Mutations in a nanobody modelled against a Hymenobacter STAS domain-containing protein

A tryptophan, the only one in the target sequence, lies on a β-strand in the middle of the site considered here, with helices and loops around it. The target was a STAS domain-containing protein from Hymenobacter, possibly represented by just one domain, and the binder was a nanobody (VHH). All complexes were computational models, and the outcomes drawn from them are predictions rather than measurements.

Target sequence: MSATLNSVGTSRPAISALTPIDLDTVDAIQAIRTLAQQPEHARSNFLVDCSQLKCLRSLGVSYVVSQLLLLHQSGSGVWLCNVSPVLKRCLKLLRLDSLFRSV

Starting nanobody sequence: QVQLVETGGGLVQAGGSLRLSCAASGNILSINTVGWFRQAPGKQRELVAAIATDGGTDYADSVKGRFTISRDNTKGSVYLQMNSLKPEDTAVYYCAALRDLGWYTIVEYWGRGTQVTVSS

In silico complex, binder last:
């Protein structure tokens, strides 16, 4: 019955409470506020589908990265899927910075 | 090039059972956290179960007690046993290899998906 996830997701949140978010329809602040209004103890984790993001094209990679960092800084887990090769390379730079911070 | 292949989907009556299998070339499923996702028509893909490299498991609330994820490291395969199926479980099911990169997680590889249809 019981399970413990030690290496899945950041901050070891329960993965059964993943909340999909479409960054083309909501921003990170709005998503955080909506999740905070939940009546139960679900741990917040966001699943961001990065396929065909219009905001990546119109607002740039810096906008998308800032939204992901806002989700992370709120204490939420951040899960990405369908990450393009270009976005994946950009995220590697932030991962190096985050590695220094997480020590 | 890594390919994840799901098998075991099909049509089943409510209350029935199915066992999904996920296989990959090499040892990808042995050395990664593996998740099963599902996507119902008109909905976004959601994670339903995961198994970490140390064998720890976790489940979405909607499937707890009904679904069991397991891994056979000698075969490099991951399974999802689905019992007490409901029409709401109807979806395409995908296995995925996950990479934890610190403050975020990437789904590195997707399977092609297998259809599960639960009739009432």
């Amino acid at each position: 019955m019981s399970a413990t996830l030690n290496s899945v997701g950041t901050s070891r949140p329960a993965i059964s409470a993943l909340t999909p978010i479409d960054l083309d329809t909501v921003d990170a602040i709005q998503a955080i506020r909506t999740l905070a209004q939940q009546p139960e103890h679900a741990r917040s984790n966001f699943l961001v589908d990065c396929s065909q993001l219009k905001c990546l094209r119109s607002l740039g990679v810096s906008y998308v990265v800032s939204q992901l960092l806002l989700l992370h800084q709120s204490g939420s887990g951040v899960w990405l899927c369908n990450v393009s090769p270009v976005l994946k390379r950009c995220l590697k730079l932030l991962r190096l910075d985050s590695l220094f911070r997480s020590v | 090039q890594v390919q994840l292949v799901e098998t075991g989907g099909g049509l089943v009556q409510a209350g029935g059972s199915l066992r999904l299998s996920c296989a990959a070339s090499g040892n990808i499923l042995s050395i990664n956290t593996v998740g099963w996702f599902r996507q119902a028509p008109g909905k976004q893909r959601e994670l339903v179960a995961a198994i970490a490299t140390d064998g720890g498991t976790d489940y979405a609330d909607s499937v707890k007690g009904r679904f069991t994820i397991s891994r056979d490291n000698t075969k490099g395969s991951v399974y999802l046993q689905m019992n007490s199926l409901k029409p709401e479980d109807t979806a395409v099911y995908y296995c995925a290899a996950l990479r934890d990169l610190g403050w975020y997680t990437i789904v590195e590889y997707w399977g092609r998906g297998t259809q599960v249809t639960v009739s009432s």

Residues are numbered sequentially along each chain, not by an antibody scheme. In the starting model, Thr105 and Val107 of the binder's CDR3 formed backbone hydrogen bonds with the target strand running from Val78 to Leu80, which carries Trp79. Nearby, binder Trp103 lay against target Leu68, Leu69 and His72, and binder Glu108 formed a salt bridge with target Lys88. All mutations were made in the binder, each round being compared with the best design so far, termed the baseline.

Round 1 introduced G102R in CDR3, and predicted binding was reduced. Gly102 had made no consistent contact with the target, and the arginine variant could not be placed with confidence, so the contacts offered no explanation.

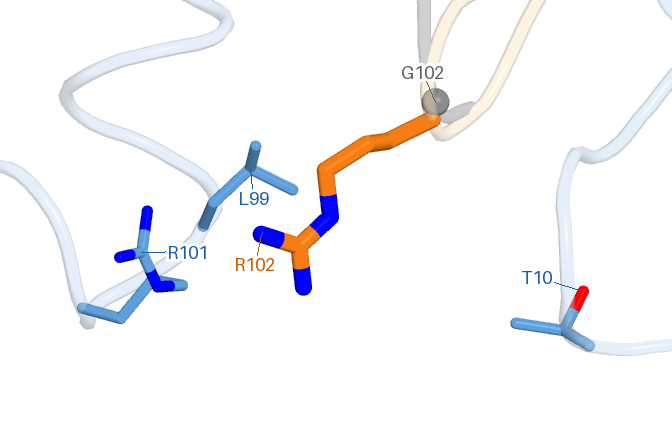
G102R near target Thr10, Leu99 and Arg101, with the old side chain in gray, the new one in orange and target residues in blue. Each close-up shows one of several predicted models, with close polar atoms joined by dashes; the description keeps to bonds found in a majority of the models.

Round 2 combined D54Y in CDR2 with Y104N in CDR3, a pair strongly disfavored by the calculation. Asp54 had no lasting contact, whereas Tyr104 had rested on target Val78, Leu80 and Leu91. No reliable pose emerged. Removing an aromatic ring from that hydrophobic patch was a plausible cause, but the two mutations were not tested separately.

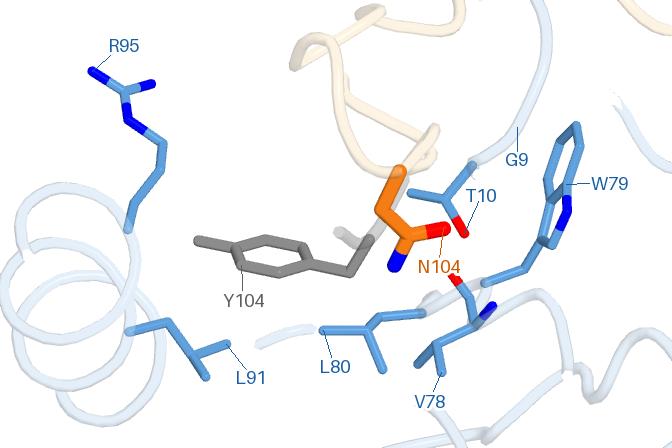
Y104N, overlaid on the earlier pose, with target Val78, Leu80 and Leu91.

With L101D in CDR3, round 3 greatly reduced predicted binding. Leu101 had packed against target Arg95, and the aspartate variant had no dependable placement. An opposite charge was apparently no substitute for a larger nonpolar side chain, which can lie along the hydrocarbon portion of an arginine.

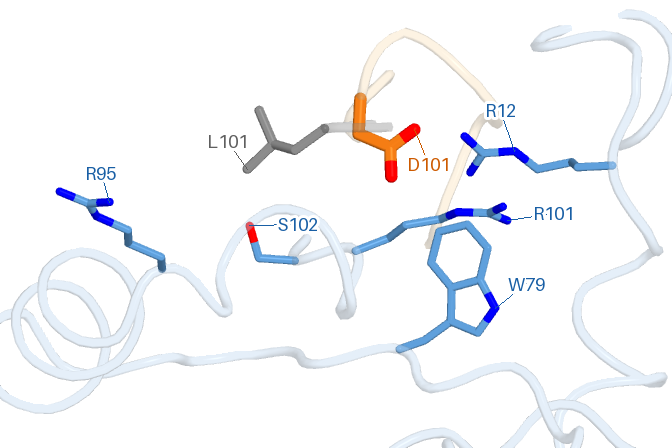
L101D with target Arg95 and Arg101.

In round 4, T105I in CDR3 improved predicted binding and became the baseline. Isoleucine kept threonine's backbone hydrogen bonds to target Val78 and Leu80 and its contact with Trp79, and it also reached Val8 as the pose shifted. Both residues branch at the β-carbon, which suits an extended backbone, so the gain may have come from adding nonpolar surface while preserving that shape.

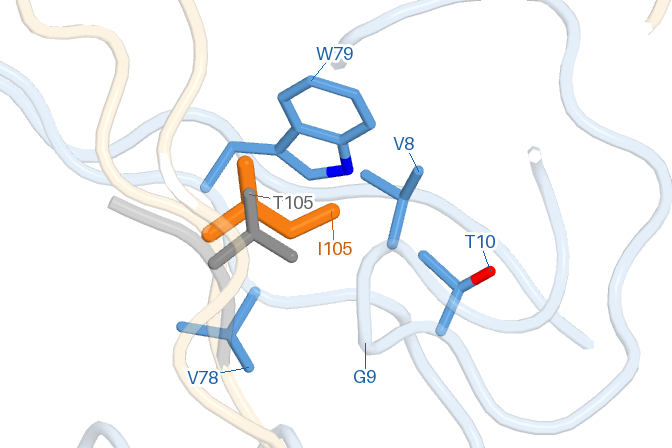
T105I with target Val8, Val78 and Trp79.

Round 5 paired D58I in CDR2 with L101Y in CDR3. The calculation favored the pair, and both were carried forward. In the shifted pose Asp58 had only grazed target Ala3, Thr4 and Leu5, whereas Ile58 packed against Leu5. Tyr101 retained leucine's contact with target Arg95, added one with Lys88 and formed a hydrogen bond to Arg95 involving the backbone. Both gave plausible gains in packing, and this round could not apportion the credit.

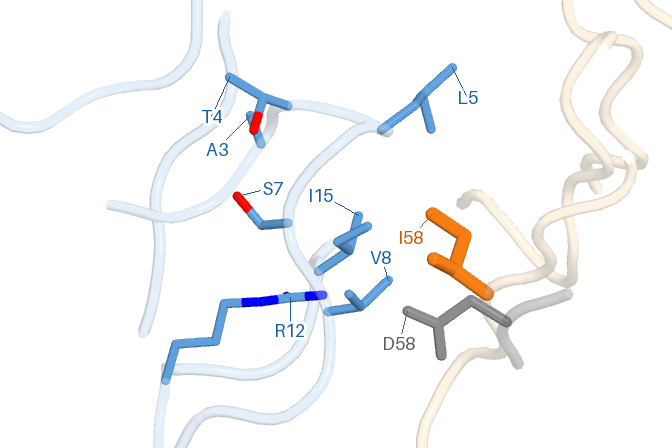
D58I with target Ala3, Thr4 and Leu5.

I105L followed in round 6, and predicted binding was sharply reduced. Ile105 had bonded to the target strand and lain on Trp79, but its isomer yielded no trustworthy pose. Because leucine branches one carbon farther from the backbone, the result suggested that shape mattered here in addition to hydrophobicity.

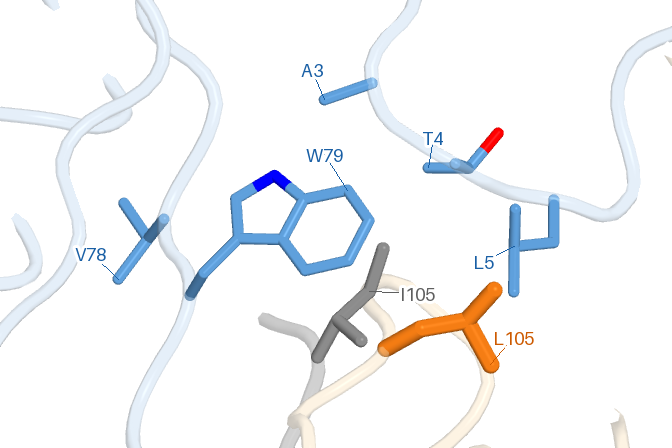
I105L, overlaid on the earlier pose, with target Leu5, Val78 and Trp79.

The CDR3 mutation of round 7, I106Q, was heavily disfavored by the calculation. Ile106 had been in contact with target Leu80, Val83 and Lys88, and the glutamine variant was not confidently positioned. A flexible, polar amide was probably a poor match for this largely aliphatic surface.

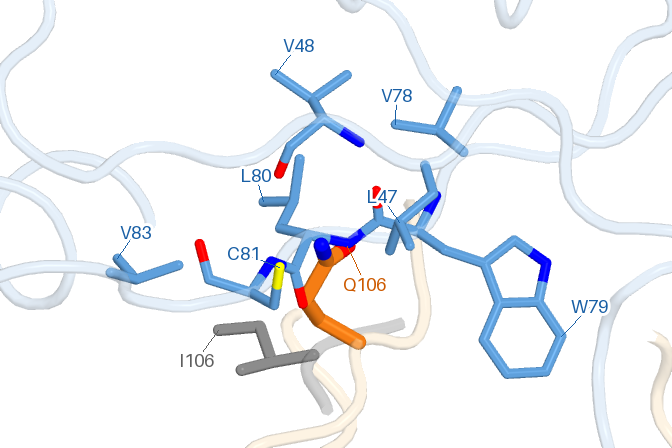
I106Q, overlaid on the earlier pose, with target Leu80, Cys81 and Val83.

Round 8 tested Y101T, which reduced predicted binding by a wide margin. Tyr101 had spanned target Lys88 and Arg95, while threonine left the pose uncertain. Threonine retains a hydroxyl but has little reach, again suggesting a need for a large packing surface.

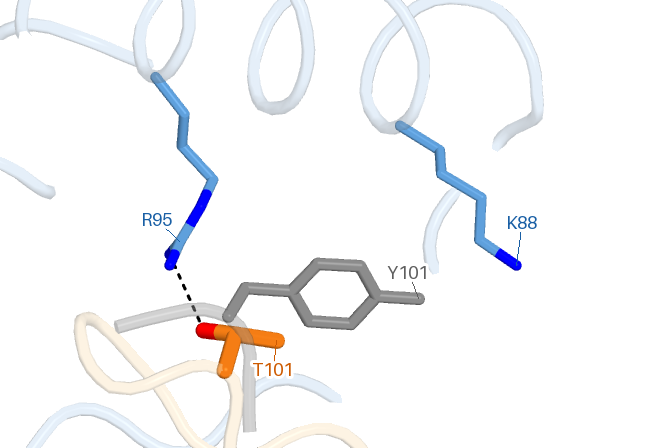
Y101T with target Lys88 and Arg95.

G102R was tried again in round 9, now on the updated baseline, and predicted binding was essentially unchanged. Glycine had only brushed target Thr4 and Arg95, whereas arginine reached target Asp97 and Arg101. However, binder Tyr101 lost its packing and hydrogen bond with Arg95, and binder Leu47 lost contact with target Ile15. Gains and losses may have cancelled, and glycine was retained. The contrast with round 1 indicated that a mutation's effect could depend on its background.

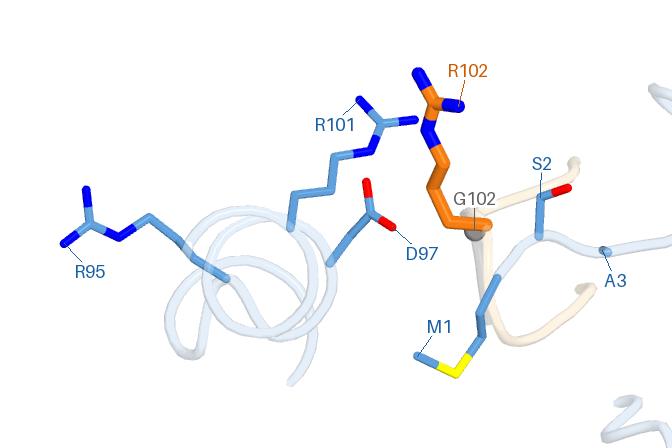
G102R with target Arg95, Asp97 and Arg101.

In round 10, V107M in CDR3 was strongly disfavored by the calculation. Methionine preserved valine's backbone hydrogen bond to target Leu80 and added contacts with target Leu47, Trp79 and Cys81. The pose moved, however, and binder Gln44 parted from target Thr19. The longer, unbranched side chain may have gained its contacts at the expense of the overall fit.

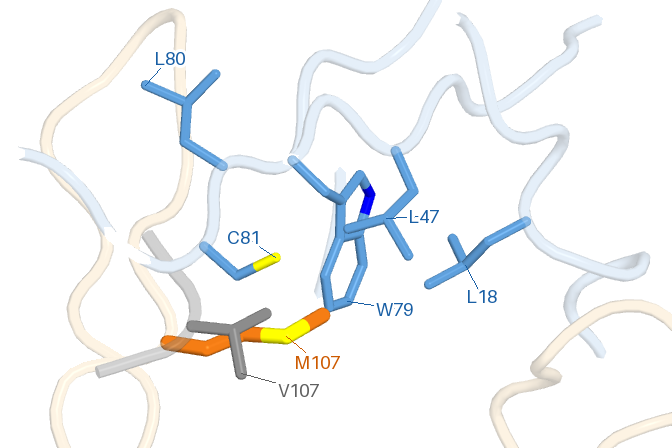
V107M with target Leu47, Trp79, Leu80 and Cys81.

G102Q, in round 11, left predicted binding about the same and was not adopted. Where glycine had made only glancing contacts, Gln102 packed on target Arg95 and formed a backbone hydrogen bond with Thr4. Binder Ala52 and Asp100 also engaged target Met1, Ser2 and Leu5, but Tyr101 lost its hydrogen bond to Arg95. Once more, the added contacts brought no net advantage.

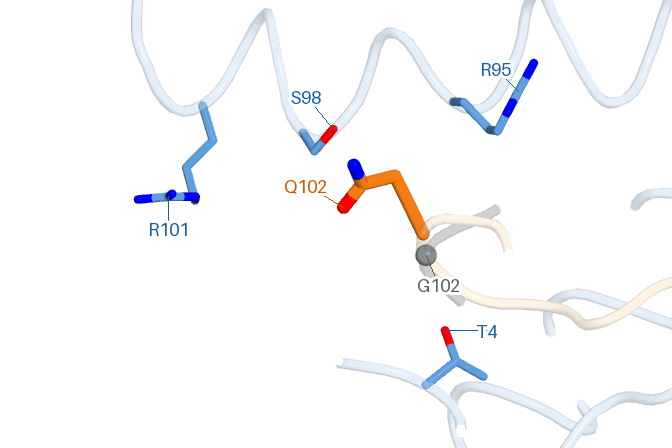
G102Q with target Thr4 and Arg95.

Round 12 made I58N, and predicted binding was little changed, so the baseline stood. Asparagine gave up isoleucine's packing on target Leu5 and only skimmed Arg12, while binder Tyr101 gained a contact with target Lys92. Hydrophobic packing at position 58 thus seemed dispensable, hinting that L101Y had contributed to the gain in round 5.

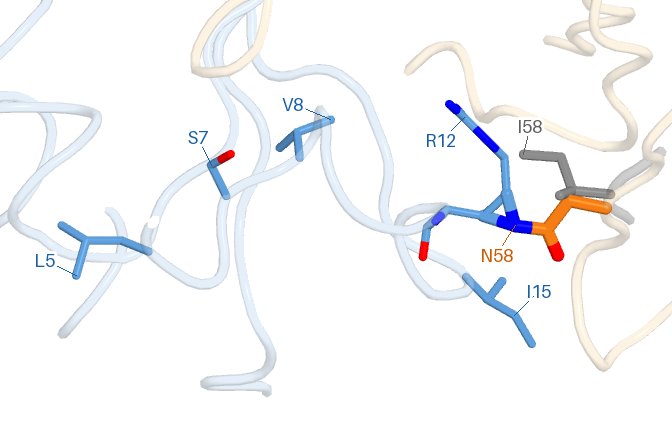
I58N with target Leu5 and Arg12.

For I105F in round 13, predicted binding was much reduced. Phenylalanine kept the backbone bonds to target Val78 and Leu80 and the contact with Trp79. The pose shifted, bringing binder Leu47 onto Trp79 and binder Val107 onto Cys81. These contacts did not account for the loss, although phenylalanine, like leucine, lacks a β-branch.

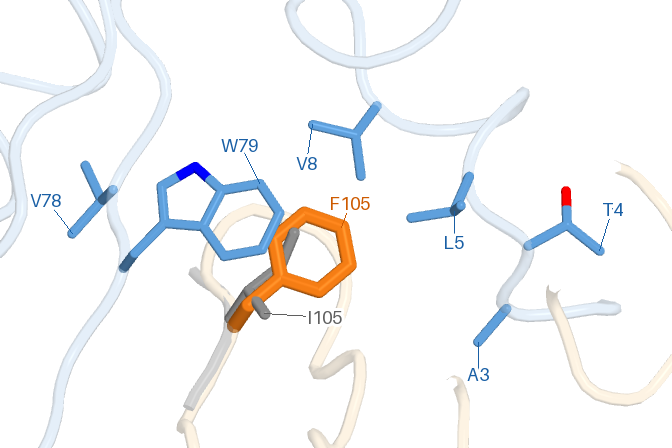
I105F with target Leu5, Val78 and Trp79.

Round 14 examined Y101D, and the calculation strongly disfavored it. Tyrosine's contacts with target Lys88 and Arg95 gave way to a complex that could not be modelled reliably. As in round 3, a short acidic side chain seemed unable to replace packing, even beside basic residues.

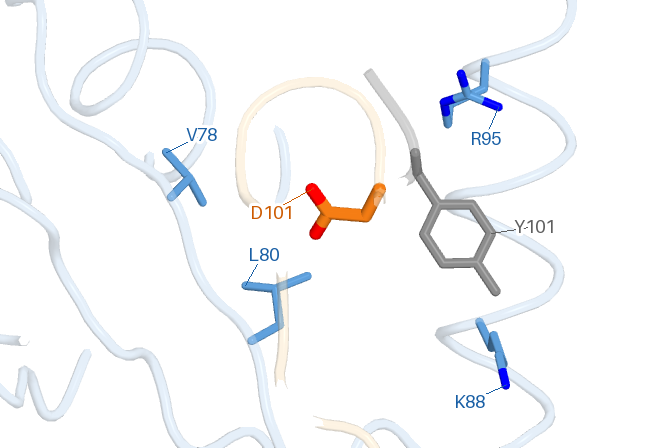
Y101D, overlaid on the earlier pose, with target Lys88 and Arg95.

D54E in CDR2 improved predicted binding in round 15 and entered the baseline. Neither aspartate nor glutamate touched the target consistently. Elsewhere, binder Ala52 gained a contact with target Met1, and binder Asp100 formed hydrogen bonds with Ser2, including its backbone. The effect was presumably indirect, and its cause remained unclear, since similar contacts had appeared in round 11 without benefit.

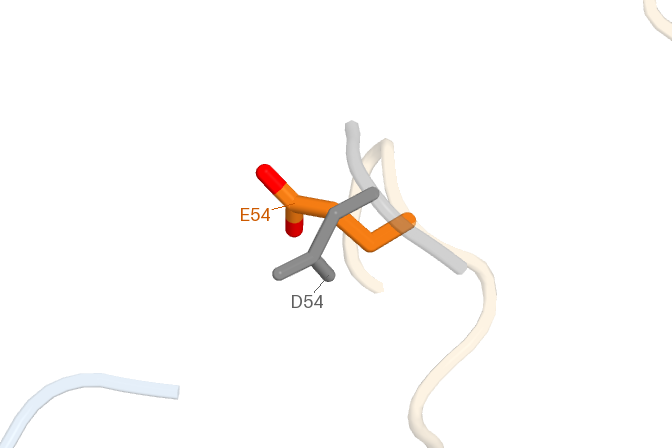
D54E, with no target residue close enough to be drawn.

In round 16, I105V left predicted binding effectively unchanged, and isoleucine was kept. Valine reproduced the packing on target Thr4, Leu5 and Trp79 and the backbone bonds to Val78 and Leu80, although binder Tyr104 lost a hydrogen bond to the backbone of target Leu91. This tolerance supported a preference for nonpolar, β-branched residues at position 105.

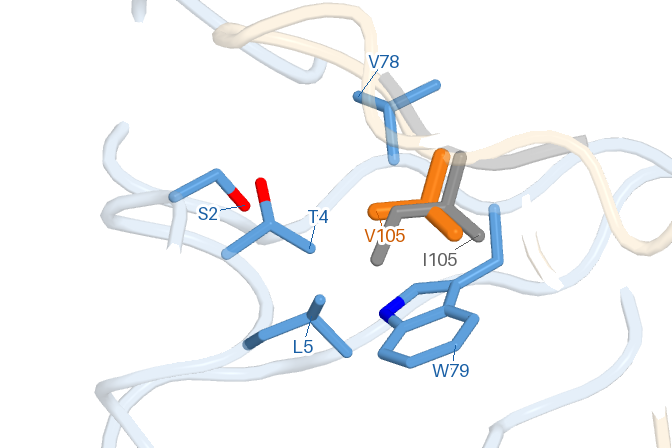
I105V with target Thr4, Leu5, Val78 and Trp79.

Round 17 introduced I58E, and predicted binding was reduced. Ile58 had packed against target Met1 and Leu5, whereas glutamate lay on Ile15 in an altered pose, and binder Ala52 and Asp100 lost their contacts with Met1 and Ser2. Since neutral asparagine had been tolerated on the preceding baseline, charge or length was a likelier cause than polarity alone.

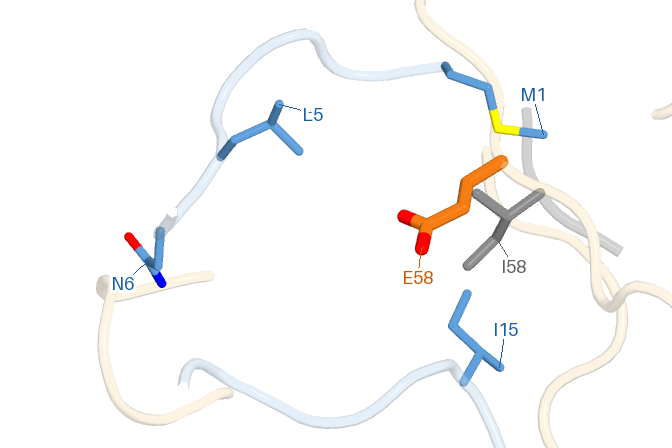
I58E with target Met1, Leu5 and Ile15.

The best design overall was therefore that of round 15, carrying D54E, D58I, L101Y and T105I. Its predicted binding was greatly improved over the start, although the interface was modelled with only moderate confidence.

Final nanobody sequence: QVQLVETGGGLVQAGGSLRLSCAASGNILSINTVGWFRQAPGKQRELVAAIATEGGTIYADSVKGRFTISRDNTKGSVYLQMNSLKPEDTAVYYCAALRDYGWYIIVEYWGRGTQVTVSS

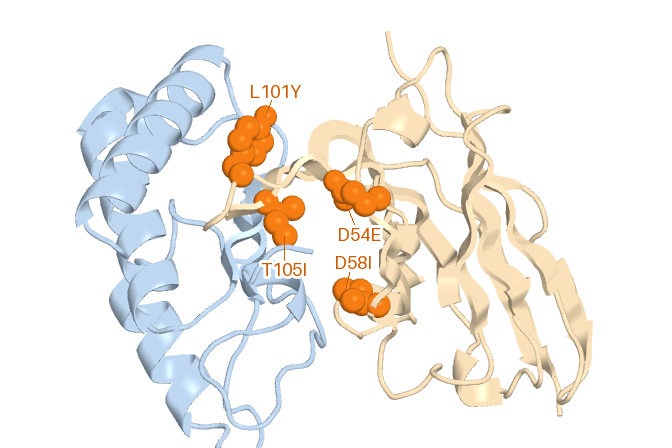
The final complex, with the target in pale blue, the binder in pale orange and side chains that differ from the start as orange spheres.

Taken together, the predictions favored a CDR3 that paired its backbone with target Val78 and Leu80 through positions 105 and 107. They preferred isoleucine or valine at 105, against Trp79, and valine over methionine at 107. They also favored aliphatic Ile106 over glutamine on target Leu80 and Val83, and a large side chain such as tyrosine at 101 along target Arg95. Binder Trp103 and Tyr104 covered the hydrophobic surface around target Leu68, Val78 and Leu91, and Glu108 paired with target Lys88, although none of the three was mutated alone. At the periphery, the calculation preferred glutamate to aspartate at 54, accepted isoleucine or asparagine at 58 and found no gain in replacing Gly102. The choices to avoid, according to these models, were leucine or phenylalanine at 105, short polar or acidic residues at 101, and glutamate at 58.